Tuning a nanobody against a bacterial Ltp family lipoprotein

The starting design is a 120-residue nanobody that rests all three of its binding loops, CDR1 to CDR3, on helices and loops of a bacterial Ltp family lipoprotein.

The target, possibly one domain of the full protein: MTGFSRDGLIDQLSSPYGDGYDRDDATVAVDSLSVDWNEQAVRSARQYLEMSGFSCRGLIEQLSSDFGEKFTRSQATYGARQAGAC

The starting nanobody: QVQLQESGGGLVQAGGSLRLSCAASGSIFRIVYMGWYRQAPGKQRELLASILSGGLINYADSVKDRFTISRDNAKNTVYLQINSLKPEDTAVYYCNSRIRGAGGDIESYWGQGTQVTVSS

Predicted complex (target, then binder):
Amino acid sequence: MTGFSRDGLIDQLSSPYGDGYDRDDATVAVDSLSVDWNEQAVRSARQYLEMSGFSCRGLIEQLSSDFGEKFTRSQATYGARQAGAC
Amino acid sequence: QVQLQESGGGLVQAGGSLRLSCAASGSIFRIVYMGWYRQAPGKQRELLASILSGGLINYADSVKDRFTISRDNAKNTVYLQINSLKPEDTAVYYCNSRIRGAGGDIESYWGQGTQVTVSS
Repeated sequence: MTGFSRDGLIDQLSSPYGDGYDRDDATVAVDSLSVDWNEQAVRSARQYLEMSGFSCRGLIEQLSSDFGEKFTRSQATYGARQAGAC
Repeated sequence: QVQLQESGGGLVQAGGSLRLSCAASGSIFRIVYMGWYRQAPGKQRELLASILSGGLINYADSVKDRFTISRDNAKNTVYLQINSLKPEDTAVYYCNSRIRGAGGDIESYWGQGTQVTVSS
């Protein structure tokens, strides 16, 4: 999945505008995957930088916000650094 | 299936103010960016202000002292307060939203625009 965090992917799978799964079922499905969430954070960071230039701190906040991408702070920091914003 | 509707434009005297609104509707999973742009006749479309879903705000230098962007997440609506208007601000004002889709791609959507005309 391109650029989703764990919690972001659960949200997408359980959203009526996504796949519409029950949230408990979506959680089980996501937790059964072998995903490098740090690498997903890098993909997400690159998507944002393609849209606009962001400061290091600003991008980390967007990637880790509950209103943003819902990565952990560590994952968001890793993603922003690897994408070159930091 | 995403629609953006701008409103709040009109004719205003120099020194006046307007509040522009842009409401997003349709099959919206996650709006990650909303921005205001303008285009005057014969000129390129320019970014004025933007706001990320996480709260980061950016302004173009030309407007940062006069324009204020804000967002109502519950209504999927972004606002642009435009104060101390000058005839040079006359343009069509466009809303842009960037929305993360089900496949993880971020897609860009534009409204039809709202005319702001500032008389001296």

Residues are numbered sequentially along each chain, not by an antibody scheme. CDR1 touches target Asp11, Gln12, Tyr48 and Met51, CDR2 lies against target Phe54 and Gln62, and CDR3 reaches target Phe4, Gln47, Met51 and Glu69. Every structure and binding outcome here is computed, and none is measured. Each trial mutates the running best, which is the starting nanobody until a variant beats it.

1. Binder Phe29 in CDR1 rests against target Phe4, Asp11, Gln12 and Ser15. Does F29Y make a better, worse or equivalent binder? A better one, by prediction, and it becomes the running best. Tyr29 lies against target Tyr17 instead. Binder Arg30 loses its bonds to target Asp11 and Gly68, and binder Arg98 its hydrogen bond to the target Met51 backbone. These contacts do not explain the gain.

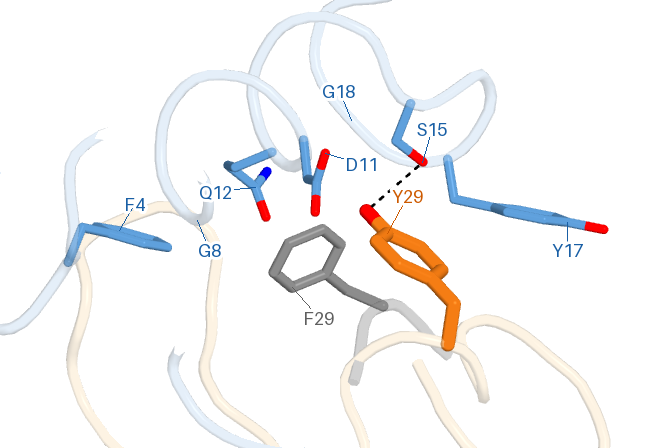
F29Y, with the old side chain gray, the new one orange, and target residues including Phe4, Asp11, Gln12 and Tyr17 blue. Only one of the repeated predictions is pictured each time, with dashes for its possible hydrogen bonds; the description keeps to bonds found in a majority of the models.

2. Binder Ala102 in CDR3 only grazes target Phe4 and Gln12. Is the predicted effect of A102N on affinity positive, negative or null? Null, so alanine stays. Asn102 hydrogen-bonds to target Gln12, but such a bond may merely replace those both amides would make with water.

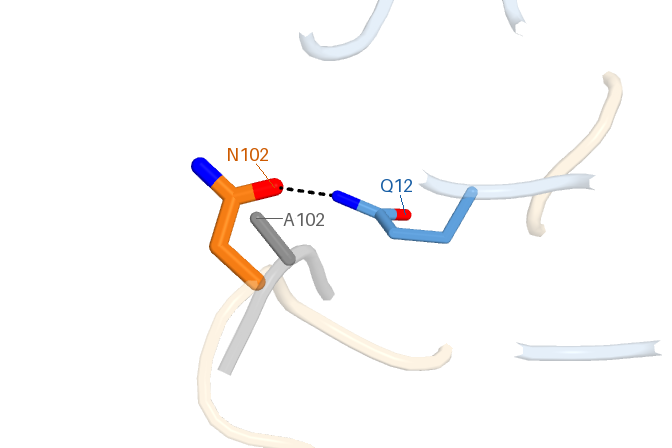
A102N beside target Gln12.

3. Binder Leu52 in CDR2 sits against target Phe54 and Gln62. What does L52F do to binding? It strengthens predicted binding and is carried forward. Phe52 keeps those neighbors and also reaches target Tyr48, Met51 and Ser52. The broad ring probably fills this largely hydrophobic patch more completely than leucine can.

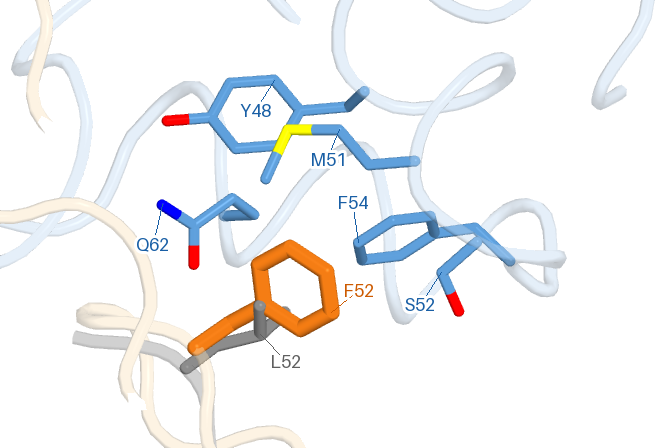
L52F among target Tyr48, Met51, Ser52, Phe54 and Gln62.

4. Binder Leu56 in CDR2 leans on target Phe54. Is the L56I variant better, worse or equivalent? It is computed to be equivalent, and leucine remains. Ile56 touches target Phe54 and Gly58, suggesting that either isomer supplies enough nonpolar surface here.

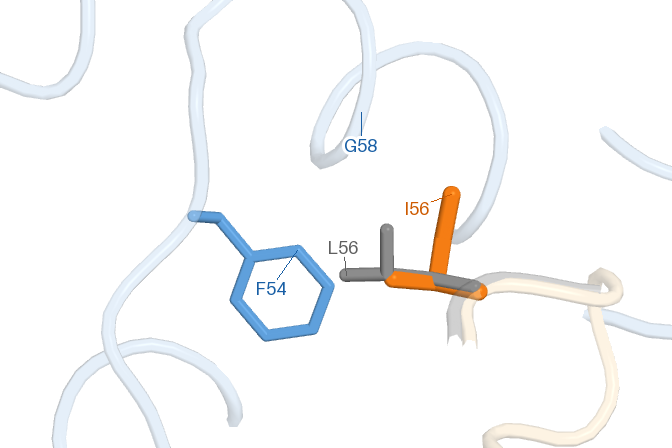
L56I with target Phe54 and Gly58.

5. Binder Phe52 spans target Tyr48, Met51, Ser52, Phe54 and Gln62. Is the modelled effect of F52I positive, negative or null? Strongly negative, so phenylalanine stays. Ile52 reaches only target Phe54 and Gln62. Binder Val32 picks up target Met51, while binder Arg100 loses its hydrogen bond to target Ser44. Like leucine, isoleucine seems too small to cover the patch.

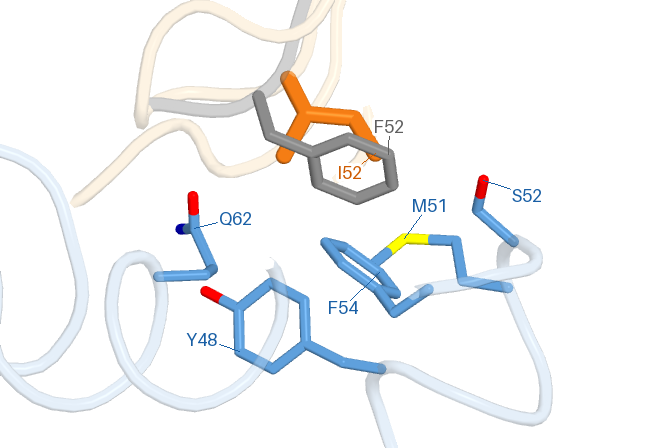
F52I with target Tyr48, Met51, Ser52, Phe54 and Gln62.

6. Binder Arg98 in CDR3 lies against target Met51. What does R98V do to binding? It greatly weakens predicted binding and is dropped. Val98 still touches Met51, but the hydrogen bonds from binder Arg100 to target Ser44 and from binder Gly104 to target Gln47 disappear. A short side chain that branches next to the backbone may shift the rest of the loop.

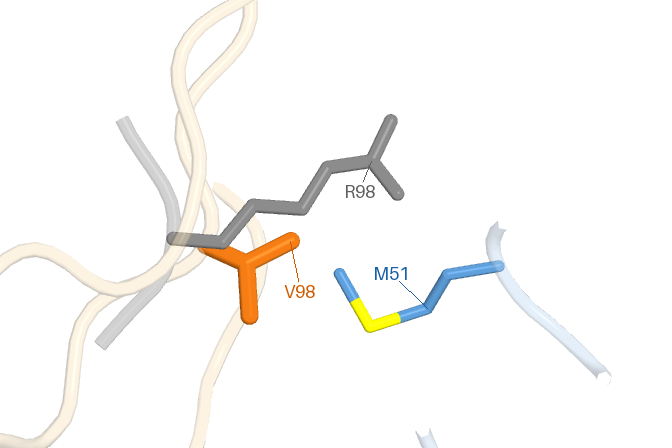
R98V beside target Met51.

7. Binder Ser53 in CDR2 hydrogen-bonds to target Gln62 and the target Phe67 backbone, while binder Arg98 touches target Met51. Do S53P and R98V together give a better, worse or equivalent binder? A far worse one in the prediction, and neither is kept. The model cannot place this nanobody reliably, so its contacts are unknown. Proline lacks serine's hydroxyl, but R98V is already very costly alone, leaving proline's share unclear.

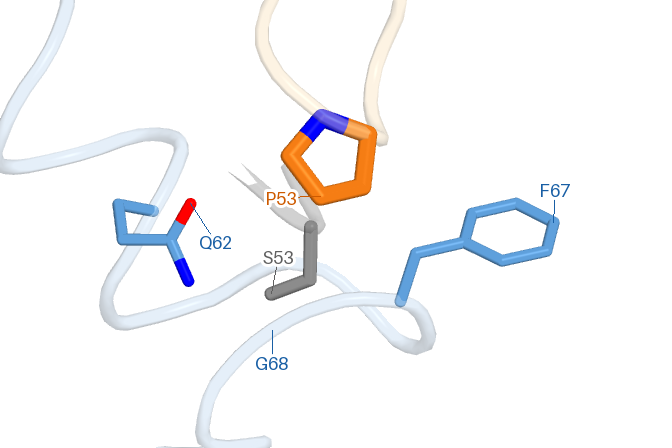
S53P with target Gln62, Phe67 and Gly68.

8. Binder Arg30 in CDR1 now forms a salt bridge with target Glu69, and binder Ile106 in CDR3 contacts target Gln47 and Met51. Is the predicted effect of R30S with I106F positive, negative or null? Positive, and both join the running best. Ser30 only brushes target Gln12, while Phe106 adds target Tyr48 to isoleucine's partners. Binder Arg100 gains a hydrogen bond to the target Thr2 backbone, and binder Tyr29 leaves target Tyr17. Extra aromatic packing may outweigh the lost salt bridge, but neither mutation can be credited separately.

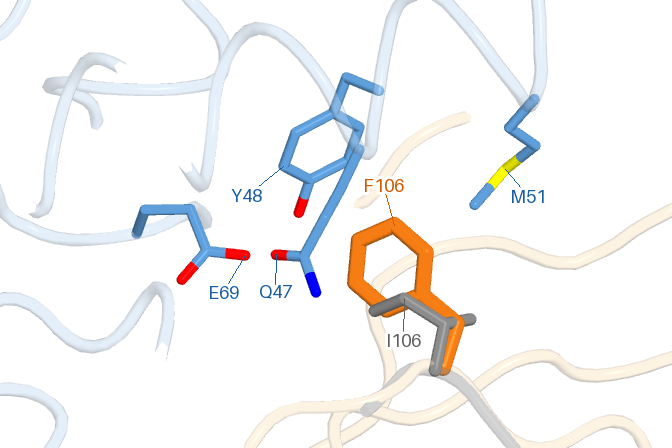
I106F with target Gln47, Tyr48, Met51 and Glu69.

9. In CDR3, binder Gly103 hydrogen-bonds to target Thr2, backbone to backbone, and binder Phe106 covers target Gln47, Tyr48 and Met51. What do G103P and F106L do to binding? They sharply weaken it in the model, and both are discarded. Pro103 meets target Phe4 and Leu9, and Leu106 retains only target Met51. Hydrogen bonds appear elsewhere to target Gln12 and Ser52, but binder Arg100 lets go of target Thr2 and Gly3, and binder Phe52 of target Gln62. Proline's rigid backbone, leucine's smaller surface or both could be responsible.

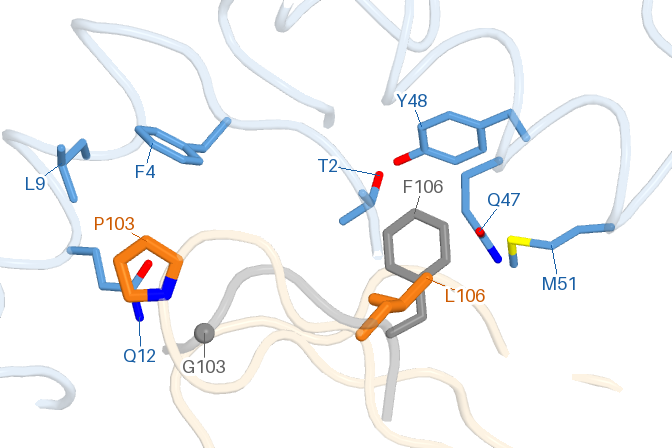
G103P and F106L with target residues including Thr2, Phe4, Gln47, Tyr48 and Met51.

10. Binder Asn58 in CDR2 hardly reaches target Ser52. Is the N58R variant better, worse or equivalent? Equivalent in predicted binding, so the running best stands. Arg58 hydrogen-bonds to that serine, but restraining a long, flexible side chain may cost as much as the bond returns.

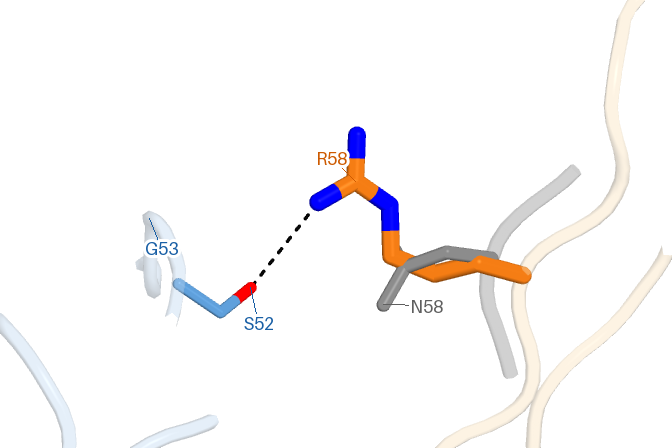
N58R near target Ser52 and Gly53.

11. Binder Arg100 in CDR3 lies over target Gly3 and Phe4, hydrogen-bonds to target Ser44, Gln47 and the Thr2 backbone, and pairs its charge with target Glu69. Is the computed effect of R100N positive, negative or null? Strongly negative, and arginine stays. Asn100 manages only contact with target Phe4 and a hydrogen bond to target Glu69, and binder Gly103 loses its bond to target Thr2. The short, neutral amide apparently cannot replace arginine's reach and charge.

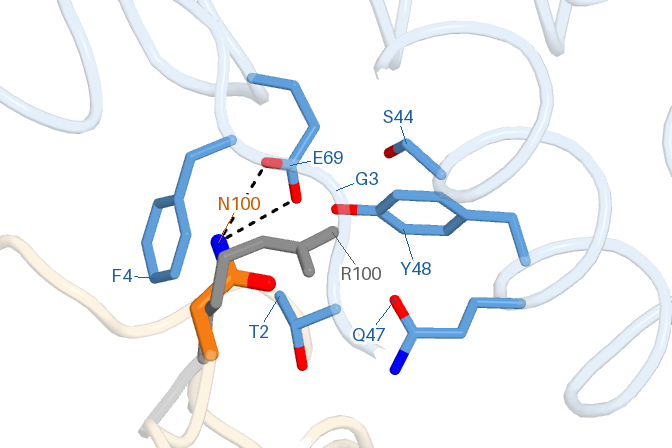
R100N amid target residues including Thr2, Phe4, Ser44, Gln47 and Glu69.

12. Binder Ser53 bonds to target Gln62 and the target Phe67 backbone, while binder Gly101 in CDR3 skims target Phe4. What do S53W and G101L do to binding? Predicted binding falls steeply, so neither is adopted. Trp53 rests on target Phe67 without serine's hydrogen bonds, and Leu101 just grazes target Gln12. Binder Arg100 loses its hold on target Thr2, Gly3 and Ser44. Added bulk may disrupt the polar contacts, though either mutation could be the main cause.

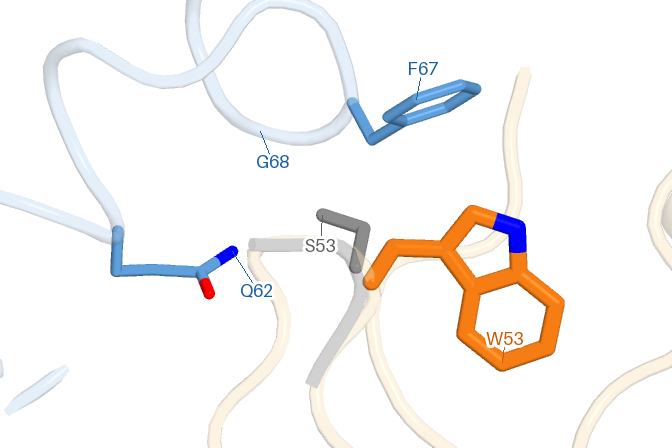
S53W with target Gln62, Phe67 and Gly68.

13. Binder Tyr29 now makes only glancing contact with target Asp11. Does Y29K give a better, worse or equivalent binder? An equivalent one, by prediction, and tyrosine is retained. Lys29 finds no lasting partner, while binder Ser27 settles against target Tyr17. Despite the earlier gain here, the position seems to matter little in the present design.

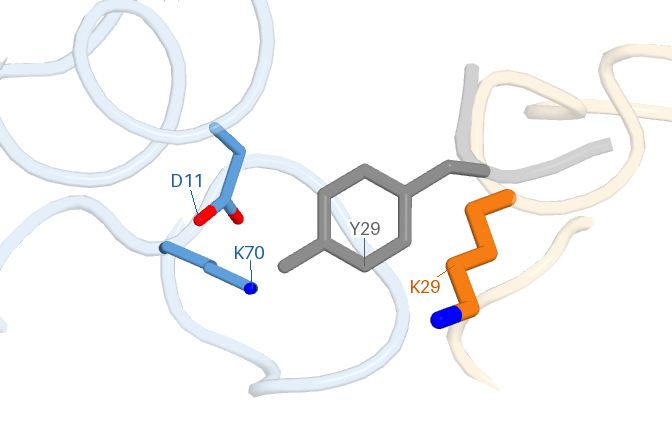
Y29K with target Asp11 and Lys70.

14. The backbone of binder Gly104 in CDR3 hydrogen-bonds to target Gln47. Is the predicted effect of G104N positive, negative or null? Negative, so glycine stays. Asn104 keeps that bond and binder Arg100 presses against target Glu69, but binder Gly103 loses its bond to target Thr2, and binder Asp105 comes close to target Glu50. Replacing the flexible glycine may reshape the loop, bringing these negative charges together.

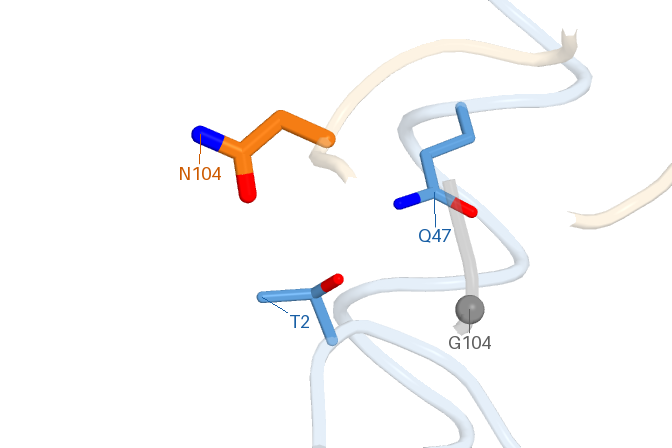
G104N with target Thr2 and Gln47, the old binder overlaid on the new pose.

15. Binder Arg98 still rests on target Met51. What does R98H do to binding? Nothing notable: predicted binding holds steady, and arginine remains. His98 also lies against Met51. Set beside the valine result, this suggests that side-chain shape matters more here than a full positive charge.

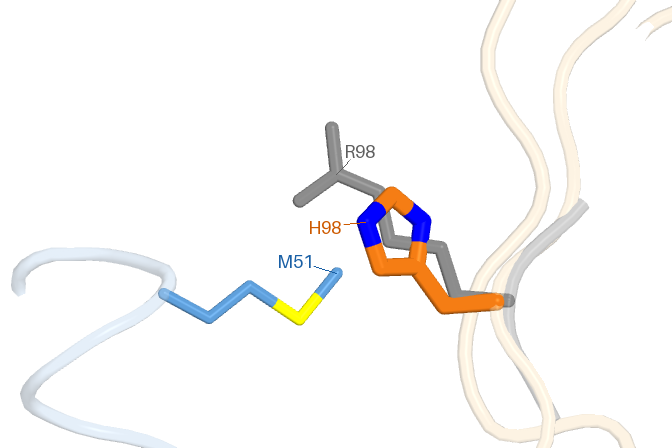
R98H beside target Met51.

16. Binder Val32 in CDR1 contacts target Tyr48, and binder Asn58 lightly brushes target Ser52. Do V32I and N58Q make a better, worse or equivalent binder? The prediction is equivalent, and neither is carried forward. Ile32 adds target Met51, and Gln58 hydrogen-bonds to target Ser52 and the target Gly53 backbone. These contacts may be worth little, or the mutations may offset each other.

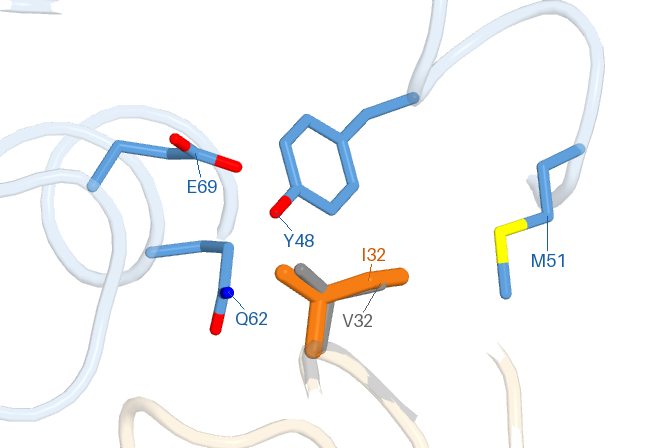
V32I with target Tyr48, Met51, Gln62 and Glu69.

The overall best design comes from trial 8 and carries F29Y, R30S, L52F and I106F. It is predicted to bind far better than the start, and its interface is modelled with confidence.

Its sequence: QVQLQESGGGLVQAGGSLRLSCAASGSIYSIVYMGWYRQAPGKQRELLASIFSGGLINYADSVKDRFTISRDNAKNTVYLQINSLKPEDTAVYYCNSRIRGAGGDFESYWGQGTQVTVSS

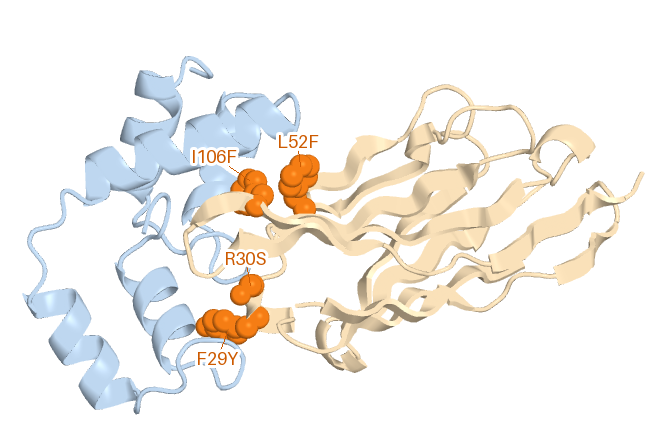
The whole final complex, with the target pale blue, the binder pale orange and the side chains that differ from the start as orange spheres.

The predictions favor broad nonpolar coverage of target Tyr48, Met51 and Phe54. Phenylalanine at binder position 52 is the clearest case, outperforming both leucine and isoleucine. Phenylalanine also appears to suit position 106, although that position changes only alongside another. Binder Val32, Tyr33, Leu56 and Arg98 complete this surface, with isoleucine tolerated at 56 and histidine at 98.

Around that patch, the predictions favor a long, positive arginine at binder position 100, joining target Glu69, Ser44, Gln47 and Thr2, and a glycine at binder position 104. Paired mutations suggest, less firmly, keeping binder Ser53 small and polar for target Gln62 and Phe67, and binder Gly103 free to bond with target Thr2. They argue against shrinking binder positions 52 or 100, placing valine at 98, or crowding the CDR3 glycines. Extra hydrogen bonds from binder positions 58 and 102 bring no clear predicted benefit.